# Nanobody variants against a Paenibacillus XkdX protein

The target is an XkdX family protein from Paenibacillus.

Target sequence: MANLPFLVSTYARNITMFGNERLTPRDGFKGIPESYRSDVKSYAARNYDYDELDRALDKGWISRQELDDIMALKTEADPIIKLAT

Starting nanobody, numbered sequentially along the chain: QVQLVESGGGLVQAGGSLRLSCAASGSDLSDMRVGWYRQAPGKQRELVAAILSKSYAAYGDFVKGRFTISRGNAKNTVYLQMNSLSVEDTAVYYCAAGYKEDPGSPELYWGQGTQVTVSS

Backbone model:
């Protein structure tokens, strides 16, 4: 079964904008289901800007590795990185 | 209207260092993601470094830790510190910037470039 889009967006918002959830078990949180983690990172990459993601790192809501994963996805299509020819 | 002016280029001996500056007018660079690029004659333009947010910067593979991109304190300027320069680093260096709030938008503003020449 495909992941529910409504849960993907809800997890992403709770982790990134409110800090009342985590991608993985830490800080007393169980984390989101493992099957949702990739989709949630992809959603965050598409839907939150660079400053919002920085804030989530600064607040400790996402780890450095989680930020780097999200930023790699976000920058794949960014013309500042993907200058061809 | 955003305008970018690069400076700090010149002639330097191999093994030396140089710091490039990208100064902006018409917008605050803190609201923008900023990149440095280079183009040698007959070569494609390539990414040197980009500072995308306070916490995230990316570098071209050829940089190998020799260059650092940073933002200037309150000067509306982005720097490229270049160390351990070699003749292969000879190129025109350009800065470019785009607004952070629209990261999918393709619009970048470009400077006119500054020449870096590394002698052996």
């Amino acid at each position: 079964m495909a992941n529910l889009p409504f849960l993907v967006s809800t997890y992403a918002r709770n982790i990134t904008m409110f800090g009342n959830e985590r991608l993985t078990p830490r800080d007393g949180f169980k984390g989101i289901p493992e099957s949702y983690r990739s989709d949630v990172k992809s959603y965050a990459a598409r839907n939150y800007d660079y400053d919002e993601l920085d804030r989530a790192l600064d607040k400790g809501w996402i780890s450095r590795q989680e930020l780097d994963d999200i930023m790699a996805l976000k920058t794949e299509a960014d013309p500042i990185i993907k200058l061809a020819t | 209207q955003v305008q970018l002016v690069e400076s700090g280029g010149g002639l330097v001996q191999a093994g030396g260092s140089l710091r490039l500056s990208c100064a902006a007018s018409g917008s605050d660079l803190s609201d923008m993601r900023v990149g440095w690029y280079r183009q040698a004659p007959g070569k494609q333009r390539e990414l040197v470094a980009a500072i995308l947010s306070k916490s995230y910067a990316a570098y071209g593979d050829f940089v190998k830790g020799r260059f650092t991109i940073s933002r200037g304190n309150a000067k509306n300027t982005v720097y490229l510190q270049m160390n351990s320069l070699s003749v292969e680093d000879t190129a025109v260096y350009y800065c470019a910037a785009g607004y952070k709030e629209d990261p999918g938008s393709p619009e970048l503003y470009w400077g006119q470039g500054t020449q870096v020449t590394v002698s052996s």

Every structure and binding outcome here is a computed prediction rather than a measurement.

## CDR2 and the target's helices

The first mutant carries L52R, and is predicted to stick to the target far worse than the starting design, our initial baseline. In the binder's CDR2 loop, L52 rests against target Y50, T75 and I81. The arginine mutant has no reliable bound model, but a likely problem is the cost of burying a charge among these largely nonpolar surfaces.

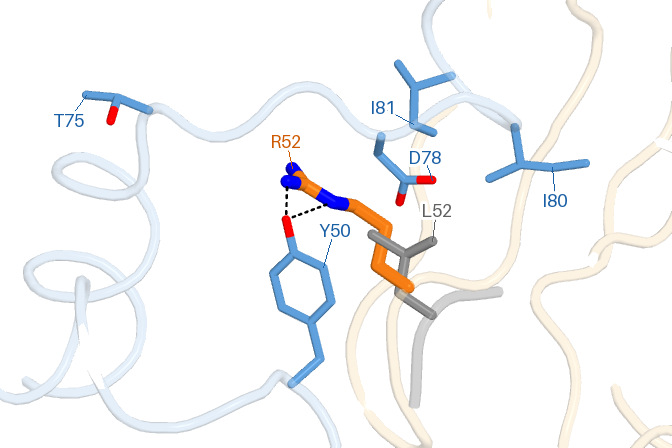
Binder edit L52R with target Y50, T75, D78, I80 and I81; in close-ups the old side chain is gray, the new one orange and target residues blue. In every panel, a dashed line is a polar contact in that particular model; the description keeps to bonds found in a majority of the models.

Benchmarked against the baseline, Y56D/S105H ranks far lower for predicted binding. Binder Y56 lies against target D68 and M71, while S105 in CDR3 only grazes target P79. The mutant cannot be placed with confidence. Replacing a ring with an acid beside D68 could cost packing and add repulsion, though the edits are not tested apart.

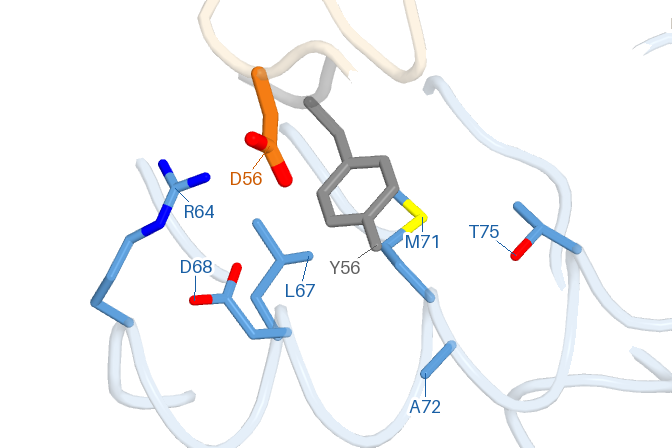
Y56D, laid onto the earlier design's pose, with target R64, L67, D68, M71, A72 and T75.

S53A/E107N leaves predicted binding about unchanged, and the baseline stays. Binder S53 touches target Y50 and hydrogen-bonds to target D54; alanine touches both but cannot make that bond. Binder K54 also loses its links to target D54 and D58, and binder L52 its contact with target T75. Position 107 in CDR3 has no lasting contact either way, so the contacts do not explain why these losses are tolerated.

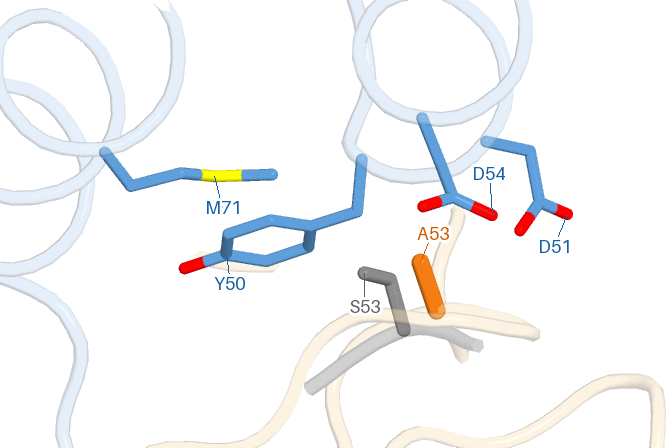
S53A with target Y50, D51, D54 and M71.

Versus the baseline, Y56A/S105R is expected to bind worse, and its bound position is uncertain. Alanine is probably too small to cover target D68 and M71 as the tyrosine does. An arginine at binder position 105, on the fringe near target P79, may also contribute.

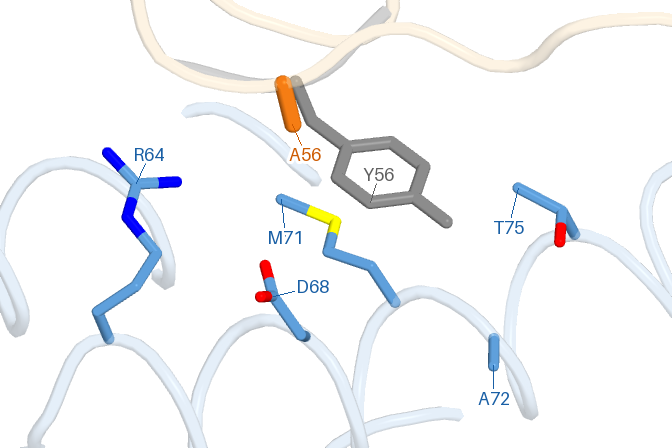
Y56A with target R64, D68, M71, A72 and T75.

L52W/S105N is predicted to favor complex formation, and both edits enter the baseline. Binder W52 keeps leucine's partners, reaches target D78 and I80, and hydrogen-bonds to D78. Its neighbors adjust: binder A50 meets target I80 and binder K100 meets target Y50, while binder R33 and S53 give up some packing. Since N105 still only skims target P79, fuller filling of the space at 52 is the likelier cause, although the pair does not prove it.

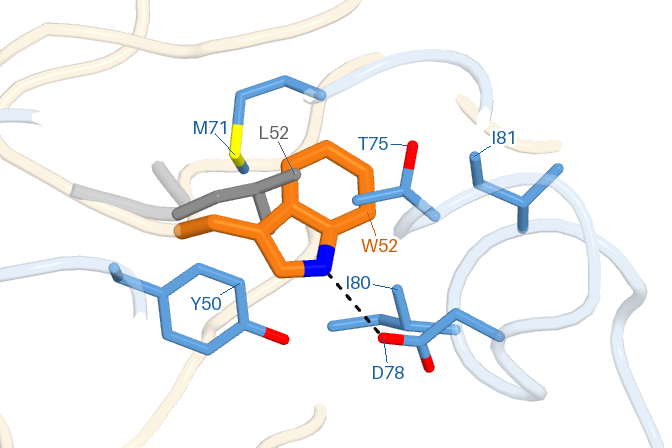
L52W with target Y50, M71, T75, D78, I80 and I81.

## The flanking loops and the target stretch around I80

With P103F/G104M installed, the nanobody is expected to be a roughly equivalent binder, and neither edit is kept. Both CDR3 positions make only glancing contact around target P79. The larger side chains also brush target K74 and A77 without settling against them, which suggests that hydrophobic bulk adds little unless it becomes buried.

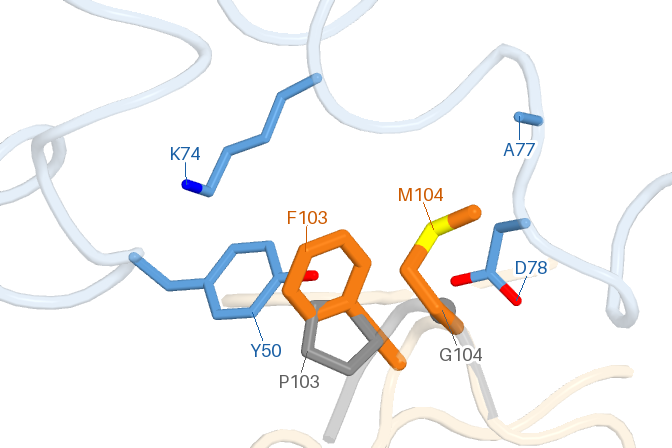
P103F/G104M with target Y50, K74, A77 and D78.

The binder bearing K54R/L108E is predicted to hold the target far more weakly than the baseline. In CDR2, R54 preserves the salt bridge to target D58 and adds packing against target D54. In CDR3, L108 leans on target I80, whereas E108 finds no stable partner. Losing that nonpolar contact is the more plausible cause, and new packing by binder R33, S53 and Y56 does not make up the difference.

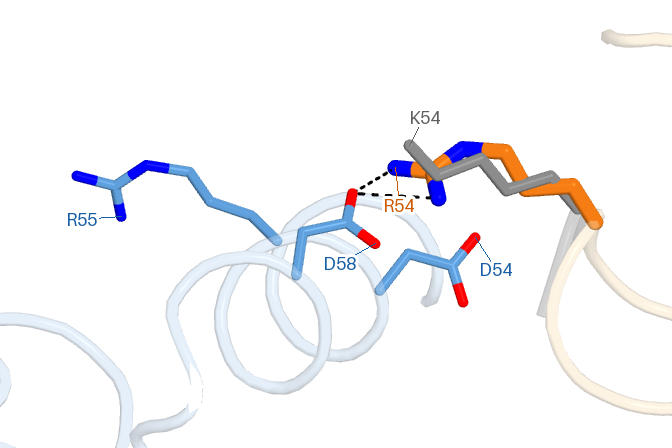
K54R with target D54, R55 and D58.

Against the baseline, R33Q/L108S ranks far lower for computed binding and yields no trustworthy complex. R33 in CDR1 forms a salt bridge with target D78 and joins binder L108 against target I80. Glutamine lacks the charge and serine lacks leucine's nonpolar reach, so either edit could loosen the hold on this stretch.

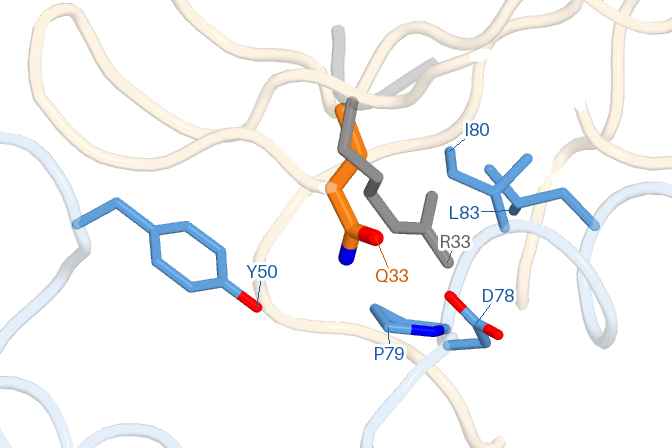
R33Q with target Y50, D78, P79, I80 and L83.

## The CDR2 turn

S55R/P103I greatly weakens predicted binding, leaving the bound arrangement unresolved. Binder S55 hydrogen-bonds to target D54 and shares a backbone hydrogen bond with target R64. Arginine may crowd this turn and bring like charge close to R64. Position 103 is peripheral and has already accepted phenylalanine, so suspicion falls mainly on S55R.

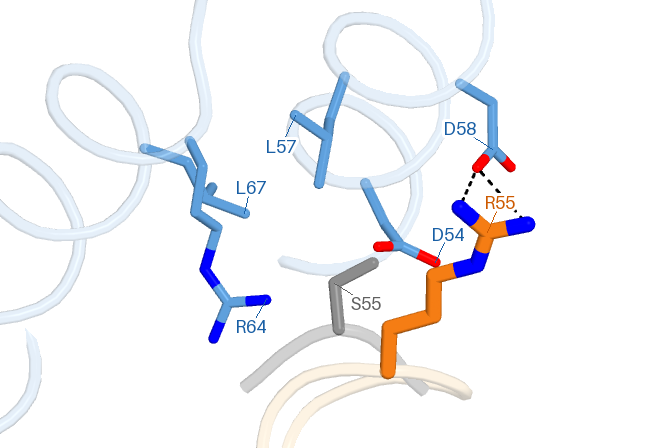
S55R with target D54, L57, D58, R64 and L67.

Versus the baseline, S53A/N105S is predicted to bind far worse, with no dependable model of the complex. Alanine removes the hydroxyl that bonds to target D54, while N105S restores the original serine near target P79. Recall that S53A is tolerated alongside E107N in the starting design. The bond may matter more with W52 present, or N105 may do more than its faint contact suggests.

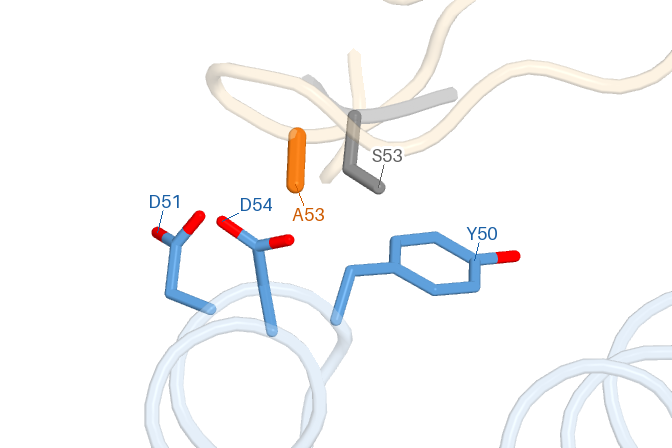
S53A with target Y50, D51 and D54.

S53V/P106A strongly disfavors complex formation in the prediction, and again no clear binding mode emerges. Valine cannot replace the serine's hydrogen bond to target D54, and its branched side chain may fit the turn poorly. Binder P106 only brushes target P79, but removing a proline could also make CDR3 more flexible.

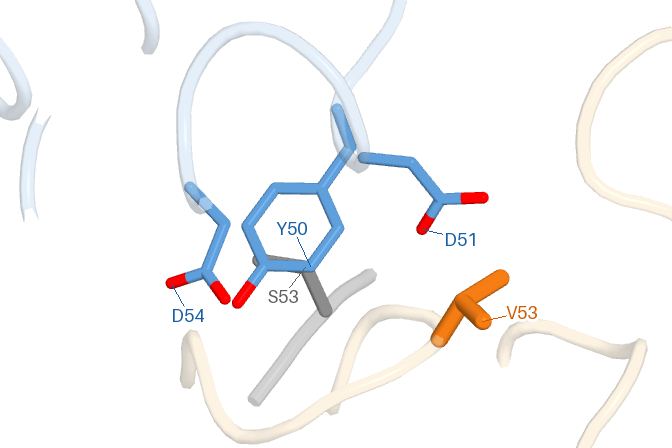
S53V with target Y50, D51 and D54.

With Y56W installed, the nanobody is expected to be an inferior binder. Tryptophan keeps the contacts with target D68 and M71, adds target A72 and hydrogen-bonds to target T75. These contacts do not account for the decline, but this single edit shows that touching more of the target need not improve a design.

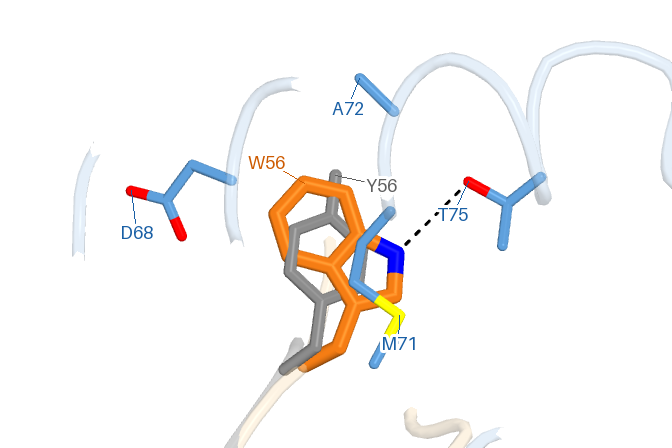
Y56W with target D68, M71, A72 and T75.

## CDR1 and the rim around target Y50

The binder bearing V34F/K100Y is predicted to stick better than the baseline, and replaces it. Position 34 in CDR1 scarcely reaches target I80 with either side chain. Position 100 in CDR3 lies against target Y50 before and after, and binder Y56 gains contact with target T75. Ring-to-ring packing at 100 could help, as could an indirect effect of F34 on loop shape.

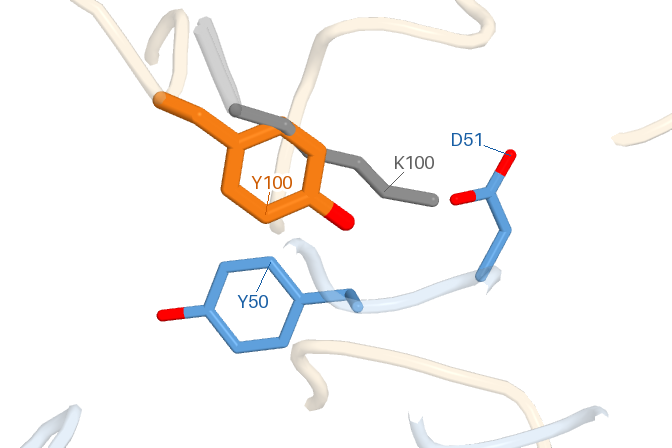
K100Y with target Y50 and D51.

Benchmarked against this new baseline, Y100K/P106D ranks about equally for predicted binding and is not carried forward. K100 still meets target Y50, and D106 rests on target P79 as the proline now does; binder K54 loses its packing against target D54. Tyrosine at 100 therefore looks dispensable here. Either F34 supplies much of the preceding gain, or D106 offsets the loss of the ring.

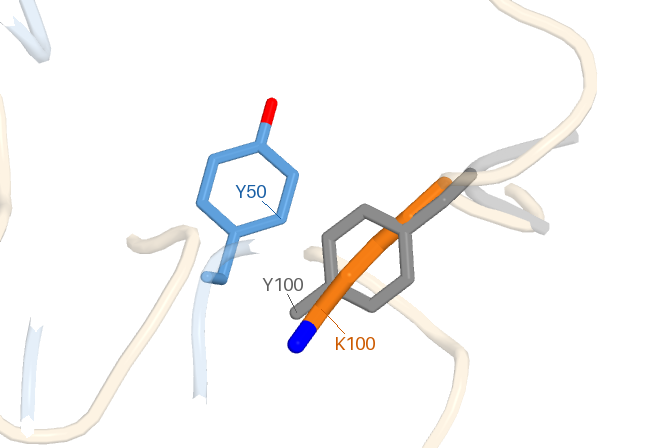
Y100K with target Y50.

D28I/A57T sharply weakens computed binding. Neither position, 28 in CDR1 or 57 in CDR2, holds a lasting contact with the target before or after. The only loss is the packing of binder K54 against target D54, which hardly explains so large a drop. An effect on loop conformation is possible.

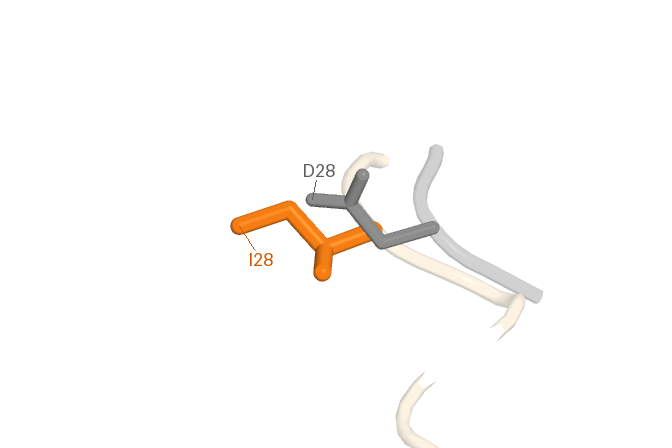
D28I, with no target residue near enough to be drawn.

Versus the baseline, K54H/Y100M is modelled as binding worse. Binder H54 touches and hydrogen-bonds to target D54 but lacks lysine's salt bridge to target D58. M100 stays against target Y50, while binder framework residue L47 parts from target I81. Histidine is mostly uncharged at neutral pH, so lost charge pairing is a reasonable guess, though methionine may share the responsibility.

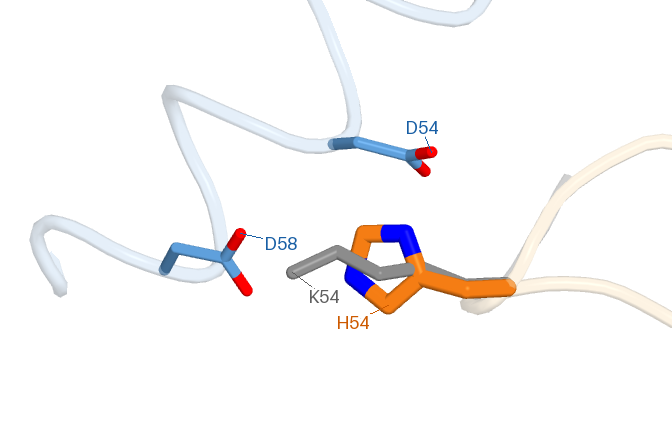
K54H with target D54 and D58.

## The patch between target Y50 and I81

W52F is predicted to favor complex formation and joins the baseline. Phenylalanine keeps the contacts with target Y50, T75, D78, I80 and I81, while giving up the hydrogen bond to D78. Binder S53 and Y56 pick up packing against target Y50 and D68 respectively, and binder P106 eases off target P79. The tryptophan's bond is evidently unnecessary, and the smaller ring may let CDR2 seat more comfortably.

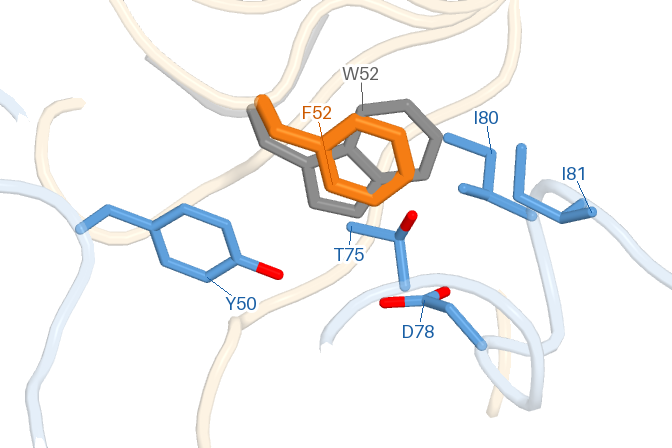
W52F with target Y50, T75, D78, I80 and I81.

With F52L/Y100R installed, the nanobody is expected to be a far poorer binder. Leucine falls short of target D78 and I80, and binder A50 loses I80 as well. R100 keeps target Y50 and adds a salt bridge to target D51, and binder P106 returns to target P79, but these gains do not rescue the mutant. An underfilled site at 52 would agree with the earlier results, although a cost from R100 cannot be excluded.

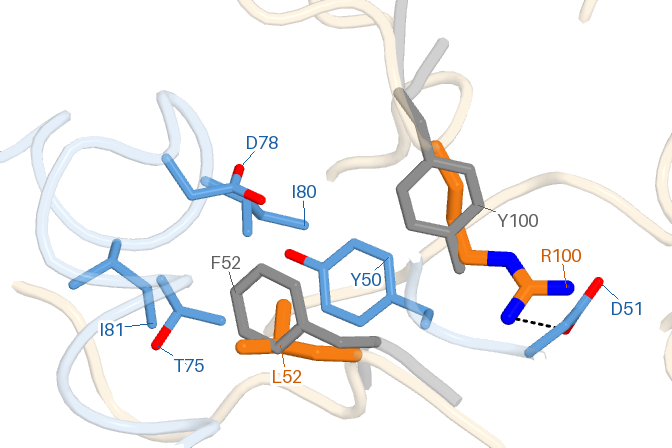
F52L/Y100R with target Y50, D51, T75, D78, I80 and I81.

## The whole interface

The best design of the series is the baseline reached with W52F. Relative to the start it carries V34F/L52F/K100Y/S105N, ranks far higher for predicted binding, and has a confidently modelled interface.

Final sequence: QVQLVESGGGLVQAGGSLRLSCAASGSDLSDMRFGWYRQAPGKQRELVAAIFSKSYAAYGDFVKGRFTISRGNAKNTVYLQMNSLSVEDTAVYYCAAGYYEDPGNPELYWGQGTQVTVSS

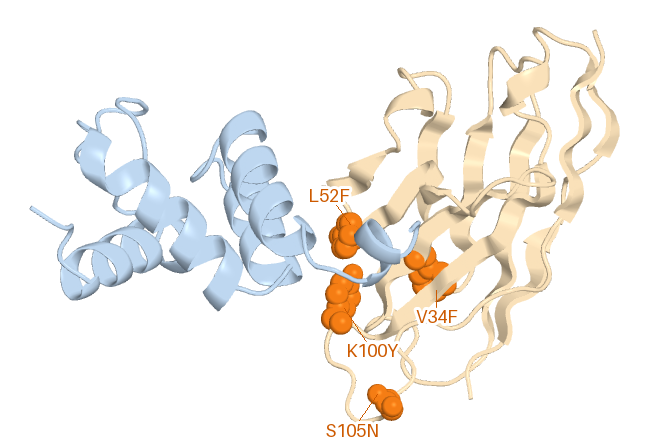
The whole final complex, with the target pale blue, the binder pale orange and side chains that differ from the start as orange spheres.

The predictions favor an aromatic ring at binder position 52, spanning target Y50, T75, D78, I80 and I81, with phenylalanine ahead of tryptophan. At binder position 56 they prefer tyrosine, lying against target D68, M71 and T75. At both sites, single edits rank the largest ring below a smaller one.

Around target I80, the favored design keeps nonpolar A50 and L108, along with a positive R33 that pairs with target D78. The binder's framework also takes part, though no edit tests it: Y37 hydrogen-bonds to the backbone of target I80, L47 meets target I81, and Y37 and W110 meet target L83.

Facing target D54, the predictions favor small hydrogen-bonding serines at binder positions 53 and 55. Lysine remains between them, although in the final model it contributes a backbone hydrogen bond rather than a salt bridge. Binder position 100 can cover target Y50 with tyrosine or lysine. These preferences rest on paired edits, as does any benefit from F34 or N105.

The clearest thing to avoid is arginine at binder position 52. The paired edits also argue against a small or acidic residue at 56, bulk at 53 or 55, polar replacements at 108 and loss of the charge at 33. Extra bulk at 103 and 104 brings no predicted gain, and positions without steady target contact, such as 28 and 57, should not be assumed free to change.